Interviewer: The target is a bacterial DUF721 domain-containing protein: MKPQRLDALLEAFLNDPRIKRGILRAKVFNAYIEITKDTFGDGTEPTGFKNGVLYVEVESSPMLNDISFFEETIVEEINKKLGERAVKRIKFKVKEDK

The starting nanobody, numbered sequentially along its chain, is: QVQLQESGGGLVQAGGSLRLSCAASGQTSNIFAVGWFRQAPGKEREFVALILWFDGETYYADSVQGRFTISRDNAETTVYLQMNSLKPEDTAVYYCAAIGYGLTYPGFDIVYWGQGTQVTVSS

Predicted complex (target, then binder):
């Protein structure tokens, strides 16, 4: 079978509210990583998405300061990539060592 | 372009087990979910199981909950479906599906289908 857009059967299935929320989170995480990889590389990682808020850990306080200036731009680029206003804001925090 | 190769289908007695594999290759960086669907003769294709790529969250159809387990190999883009306690009603062609962003059309999700593998469960 060749690649295709989602068909009606798949759309009906993917509209299950629990699955739809999980799918949206997965899309947001992937978009975040694609958007930030060239500038921040492996120093940042999405960890949650709830109520329009994307939660992101960063490796250090200097990186937190740097990436925070880009919050609005990153939000806009994620939503543009997804074709919908899914993300409202990003909450960054420094990853804690254990 | 994503290519999917399914394997592991076959004939098994009721109560038995099979493990299906779906190996994805090509441009897989845009894949955010992989799932299994099945189609019995004369019926519509139906959902079986789904795994989300980044957090590993899983979803199952009610008819297979507790009997089937979807998982992935973190080192490769390979997804497995462990099917236990098989029943004759599980007989179908099983299709792997990879779901990702459309590379050319933002906001459009694209599904890549495998060619299917036959699972036959005899009484």
């Amino acid at each position: 079978m060749k690649p295709q857009r989602l068909d009606a059967l798949l759309e009906a299935f993917l509209n299950d509210p629990r699955i739809k929320r999980g799918i949206l989170r997965a899309k947001v995480f992937n978009a975040y990583i694609e958007i930030t990889k060239d500038t921040f590389g492996d120093g940042t990682e999405p960890t949650g998405f709830k109520n329009g808020v994307l939660y992101v850990e960063v490796e250090s306080s200097p990186m937190l300061n740097d990436i925070s200036f880009f919050e609005e731009t990153i939000v806009e680029e994620i939503n543009k990539k997804l074709g919908e206003r899914a993300v409202k804001r990003i909450k960054f925090k420094v990853k804690e060592d254990k | 372009q994503v290519q999917l190769q399914e394997s592991g289908g076959g004939l098994v007695q009721a109560g038995g087990s099979l493990r299906l594999s779906c190996a994805a290759s090509g441009q897989t960086s845009n894949i955010f979910a992989v799932g299994w669907f099945r189609q019995a003769p004369g019926k519509e294709r139906e959902f079986v199981a789904l795994i989300l790529w980044f957090d590993g969250e899983t979803y199952y159809a009610d008819s297979v909950q507790g009997r089937f387990t979807i998982s992935r190999d973190n080192a490769e883009t390979t997804v497995y479906l462990q099917m236990n306690s098989l029943k004759p009603e599980d007989t179908a062609v099983y299709y792997c599906a990879a779901i990702g962003y459309g590379l050319t059309y933002p906001g459009f999700d694209i599904v890549y289908w495998g060619q299917g593998t036959q699972v036959t469960v005899s009484s």

Designer: The structures, and every verdict on whether a replacement strengthens, weakens or maintains binding, come from computation rather than measurement.

Interviewer: The first variant is I99->Y/D109->Q, in CDR3. What do the original residues touch, and what happens?

Designer: I99 grazes target L14, while D109 rests against target L6 and forms a salt bridge with K27. Predicted affinity falls sharply, and no reliable pose emerges. Losing the charge pair or crowding in a tyrosine could be responsible, but the two effects cannot be separated.

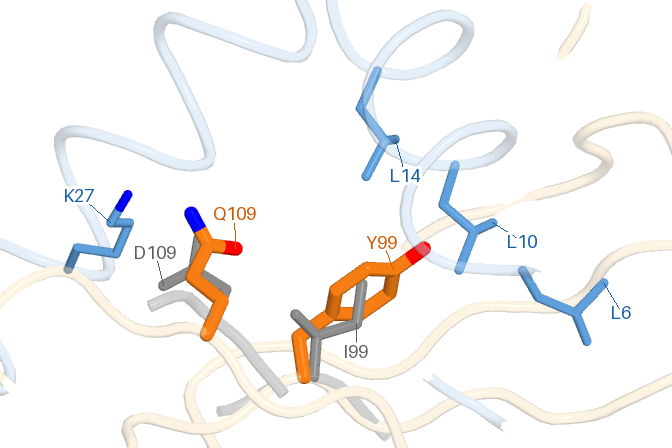
I99->Y/D109->Q near target L6, L10, L14 and K27, with old side chains gray, new ones orange and target residues blue. Dashes in these pictures mark polar contacts in a single prediction; only those that persist from model to model count as bonds in the text.

Interviewer: What about G107->K, in the same loop?

Designer: G107 makes a backbone-to-backbone hydrogen bond with target K81. The replacement is predicted to be neutral, so glycine stays. The lysine lies against K81 instead of making that bond, and binder I110 loses target Q4. The new packing may roughly offset those losses.

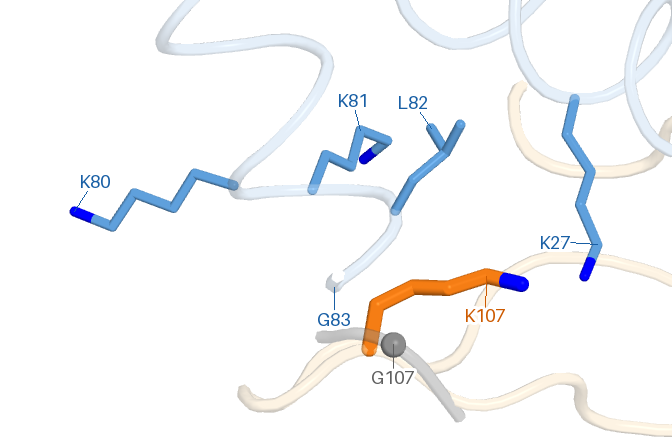
G107->K beside target K27, K80, K81, L82 and G83.

Interviewer: How does Y59->A fare in CDR2?

Designer: Y59 lies against target R18 and I19. The variant comes out behind in the prediction and cannot be placed with confidence. Alanine probably leaves bare a surface that the ring covers.

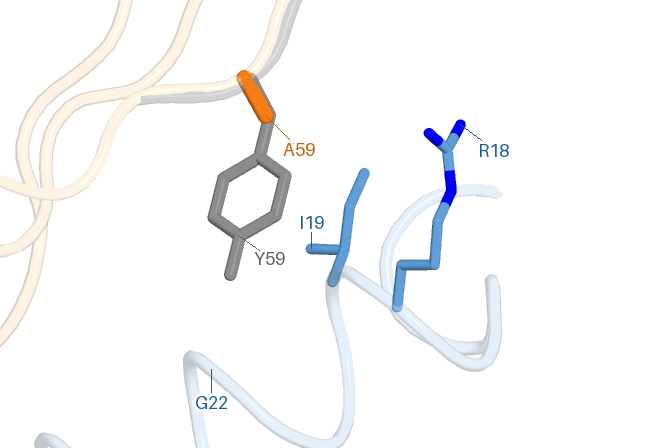
Y59->A laid onto the earlier design's pose, with target R18, I19 and G22.

Interviewer: And L52->M, also in CDR2?

Designer: L52 sits on a target helix, at G22, I23 and A26. With methionine, the nanobody is less likely to bind, by the model. There is no dependable pose to inspect, but leucine may fit the shallow patch around glycine and alanine better than a longer, more flexible chain does.

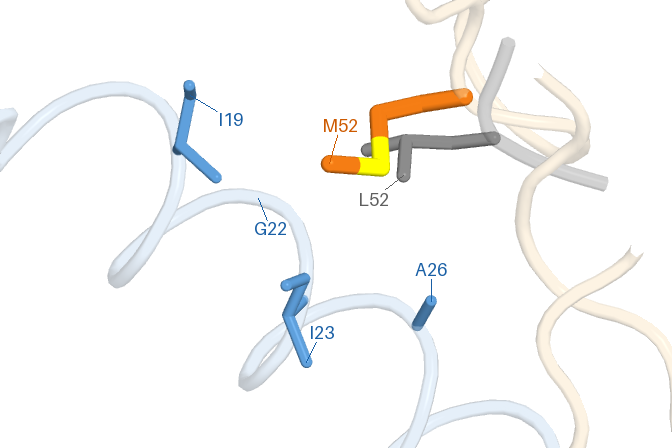
L52->M with target I19, G22, I23 and A26.

Interviewer: What does T104->G do?

Designer: T104, in CDR3, has no stable contact with the target. Predicted affinity rises, making this the best design so far. Glycine has no stable contact either, but hydrogen bonds appear from binder N30 to target K81 and from the binder's I31 backbone to target N30. Its backbone freedom may let the loops settle more favorably.

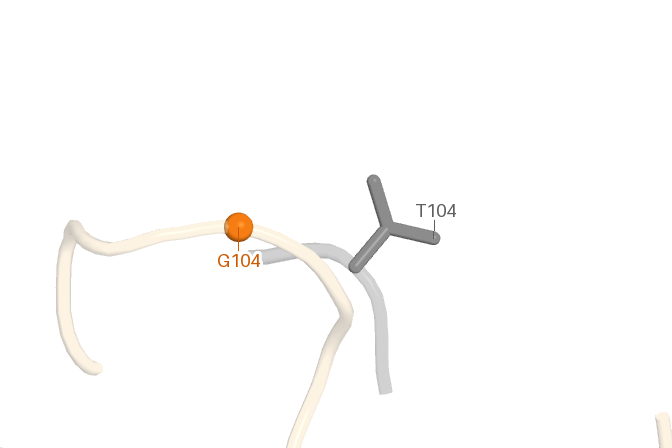
T104->G, with no target residue close enough to be drawn.

Interviewer: With G104 carried forward, what comes of L50->M/L52->H?

Designer: In CDR2, L50 only brushes target F13, I19 and I23, and L52 meets target G22 and A26. The pair is predicted to be strongly deleterious. M50 contacts target I19 and I23, while H52 touches target G22, R25 and A26 and hydrogen-bonds to the G22 backbone. Neighboring contacts shuffle, and binder N30 loses its bond to target K81. A polar ring may suit this patch poorly, though methionine could share the blame.

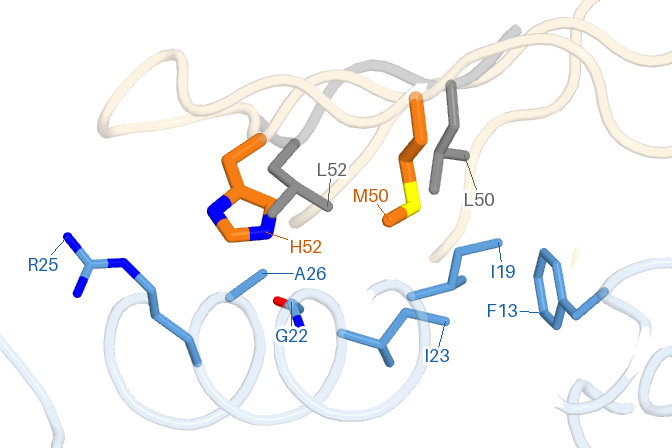
L50->M/L52->H among target F13, I19, G22, I23, R25 and A26.

Interviewer: What happens with F54->V?

Designer: This CDR2 phenylalanine leans on target F29 and I33. Valine comes out behind in the prediction. It still reaches both and adds target N30, but binder F32 loses target A26. A small branched side chain probably covers this largely hydrophobic surface less fully than a ring.

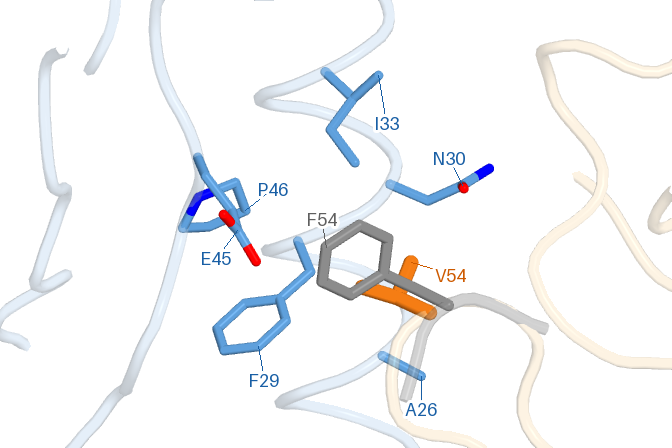
F54->V with target A26, F29, N30 and I33.

Interviewer: How about L52->I?

Designer: The leucine rests on target G22 and A26. Predicted affinity falls steeply. Isoleucine only skims target G22, I23 and A26, and contacts vanish elsewhere: binder S29 with target N30, and binder N30 and Y101 with target K81. Since the two side chains are the same size, branching next to the backbone probably spoils the fit.

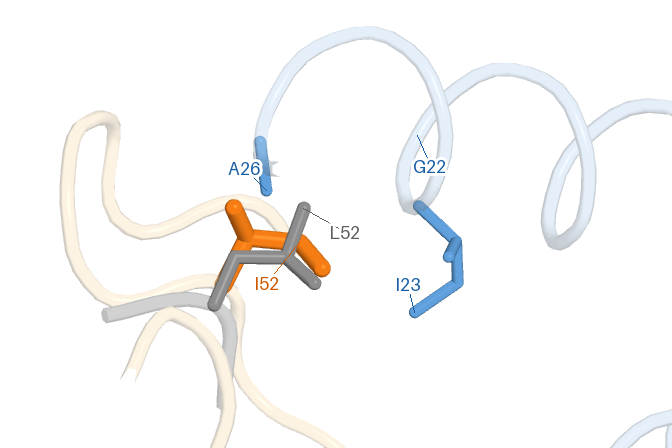
L52->I facing target G22, I23 and A26.

Interviewer: And I31->L, in CDR1?

Designer: I31 hydrogen-bonds to target N30 through its backbone. Predicted affinity holds about level, and isoleucine stays. Leucine keeps the same bond, which presumably depends little on the choice between these side chains.

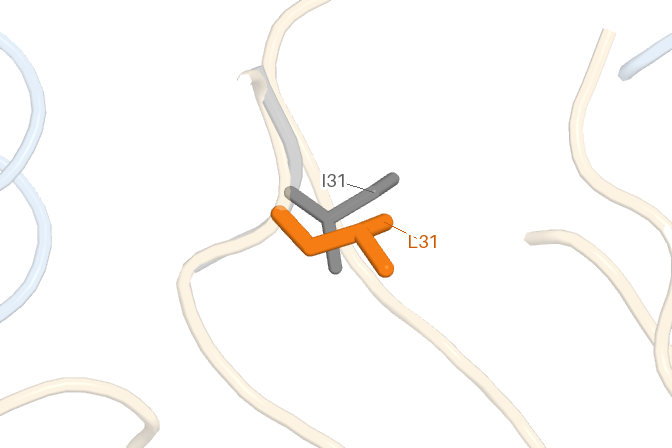
I31->L, with no target residue near enough to be shown.

Interviewer: What is the result of F54->Y/I110->V?

Designer: F54 touches target F29 and I33, and I110, in CDR3, lies along target P3 and Q4. This variant comes out ahead in the prediction and becomes the best design so far. Y54 keeps the ring's contacts and adds packing and a hydrogen bond with target N30, while V110 keeps isoleucine's partners. Tyrosine's hydroxyl is a plausible explanation, but the gain belongs to the pair.

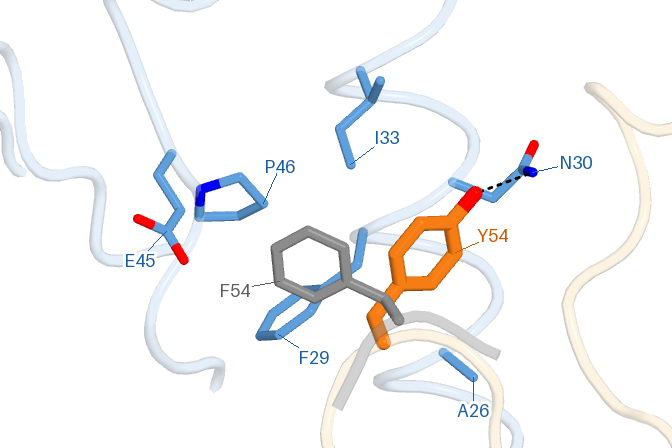
F54->Y with target A26, F29, N30 and I33.

Interviewer: Both join G104, then. What does Y54->V do from there?

Designer: Y54 covers target F29, N30 and I33 and hydrogen-bonds to that asparagine. The replacement is predicted to be deleterious. Valine touches the same residues without the bond, and binder F32 again loses target A26. Valine also trails phenylalanine, so the ring itself probably matters.

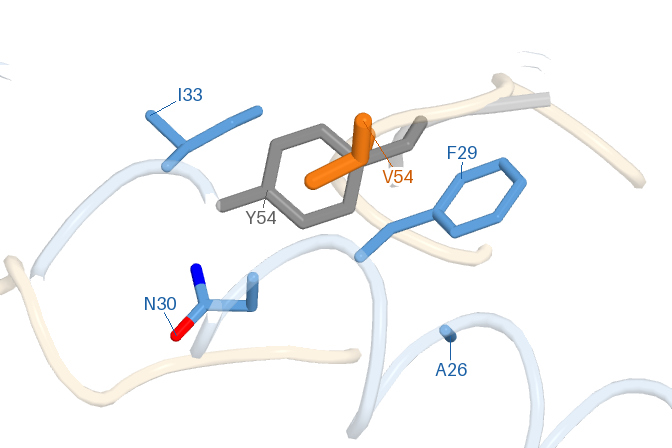
Y54->V beside target A26, F29, N30 and I33.

Interviewer: How does F32->W turn out?

Designer: F32, in CDR1, sits against target A26 and K27. By the model, the tryptophan variant is less likely to bind. W32 reaches target L14, I23, K27 and N30, but binder S29 and Y54 lose their hydrogen bonds to target N30, and binder E57 loses its salt bridge to target R25. The larger ring seems to gain its contacts by displacing polar ones nearby.

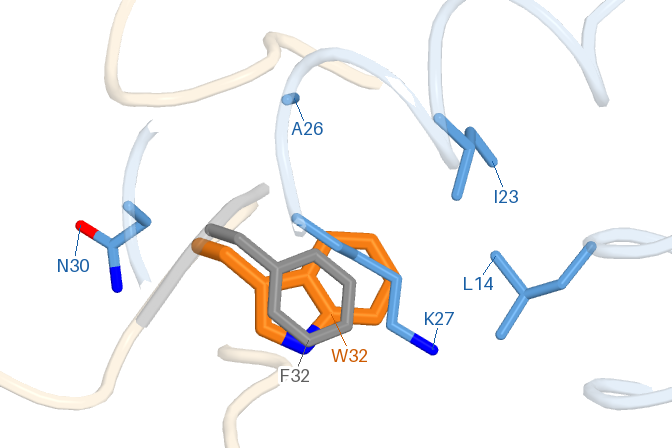
F32->W among target L14, I23, A26, K27 and N30.

Interviewer: And S29->D, in the same loop?

Designer: The backbone of S29 hydrogen-bonds to target N30. The variant comes out about even in the prediction, so serine remains. Aspartate keeps that bond and forms a salt bridge with target K37, but also sits near the negatively charged target E34. Attraction and repulsion may cancel.

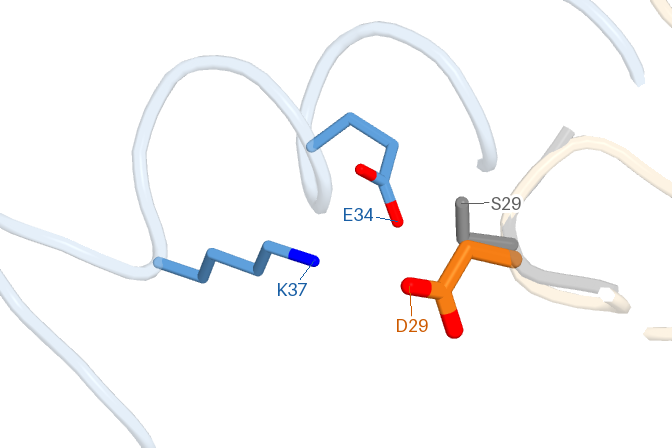
S29->D with target E34 and K37.

Interviewer: What about Y54->I?

Designer: Y54 still lies across target F29, N30 and I33, with its hydrogen bond. Isoleucine comes out far behind in the prediction. It contacts target A26, F29 and I33 but not N30. Binder Y101 also loses target N30, binder N30 loses target K81, and binder V110 loses target Q4. As with valine, a branched aliphatic chain seems a poor substitute for a flat ring.

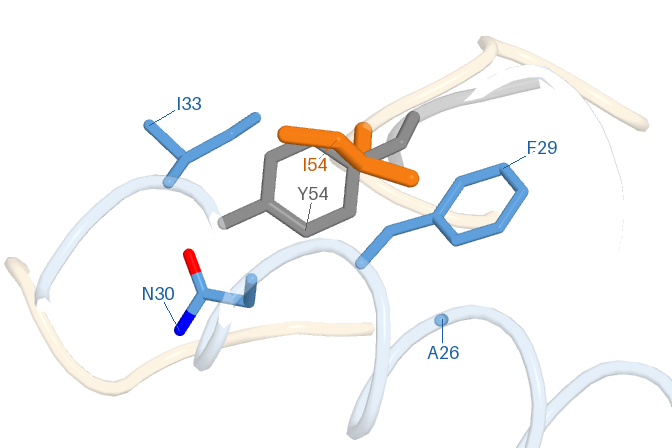
Y54->I near target A26, F29, N30 and I33.

Interviewer: What follows from L52->I/Y101->W?

Designer: L52 contacts target G22, I23 and A26. Y101, in CDR3, touches target K27, N30, K81 and L82 and hydrogen-bonds to the K27 backbone. Predicted affinity falls. I52 again makes only glancing contact, and W101 keeps target K27, K81 and L82 but loses N30 and the bond. Binder E57 also parts from target R25. L52->I alone is already unfavorable in an earlier design, so tryptophan's own effect is unclear.

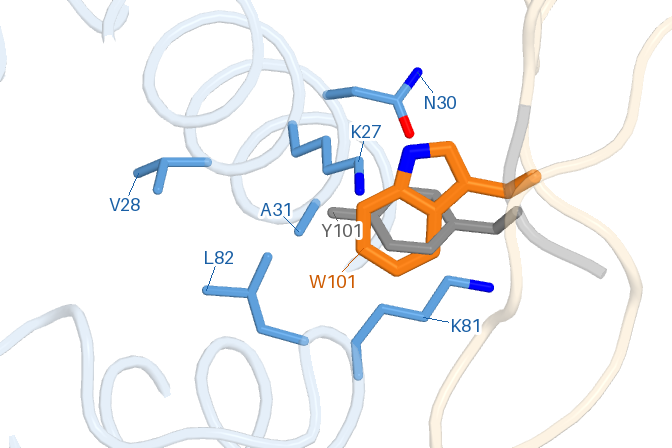
Y101->W with target K27, V28, N30, A31, K81 and L82.

Interviewer: And Y101->M on its own?

Designer: Y101 has those same contacts with target K27, N30, K81 and L82, including the bond to the K27 backbone. Methionine is predicted to be beneficial, giving a new best design so far. It gives up the bond but keeps the packing partners and adds target A31. The backbones of binder G102 and G104 now hydrogen-bond to target K81, although binder N30 no longer does. A flexible, nonpolar chain may fit better between these helical residues and let CDR3 draw closer.

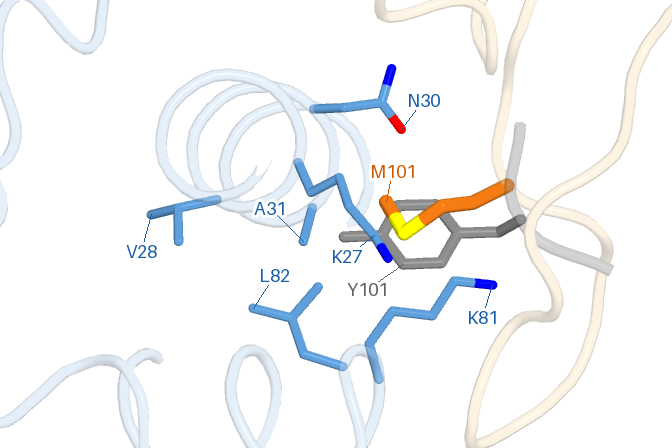
Y101->M with target K27, V28, N30, A31, K81 and L82.

Interviewer: Which design is best overall?

Designer: The one carrying F54->Y/Y101->M/T104->G/I110->V, which comes out far ahead of the start in the prediction and has a confidently modelled interface: QVQLQESGGGLVQAGGSLRLSCAASGQTSNIFAVGWFRQAPGKEREFVALILWYDGETYYADSVQGRFTISRDNAETTVYLQMNSLKPEDTAVYYCAAIGMGLGYPGFDVVYWGQGTQVTVSS

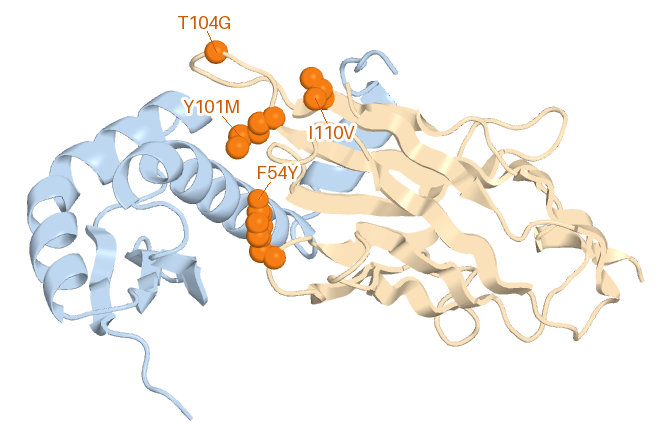
The whole final complex, with the target pale blue, the binder pale orange and the side chains that differ from the start as orange spheres.

Interviewer: So what does this target want from a binder?

Designer: The predictions favor a closely matched shape along the target helix from G22 to I33. On the binder, that means leucine at 52, phenylalanine at 32 and an aromatic ring at 54, where tyrosine can also bond to target N30. The acidic D55 and E57 pair with target R25, while Y59 and the framework's F37 and F47 cover target I19, L10 and F13, respectively.

In CDR3, they favor methionine at 101 and glycine at 104, with the loop's backbone bonding to target K81. D109 pairs with target K27, and binder residues 110 to 112 run along the target's N-terminal segment, though their individual contributions are not isolated.

The predictions argue against valine or isoleucine at 54, isoleucine or methionine at 52, tryptophan at 32 and alanine at 59. Adding lysine at 107 or aspartate at 29 brings no predicted gain, and a new contact seems to be worth little if it disturbs those around it.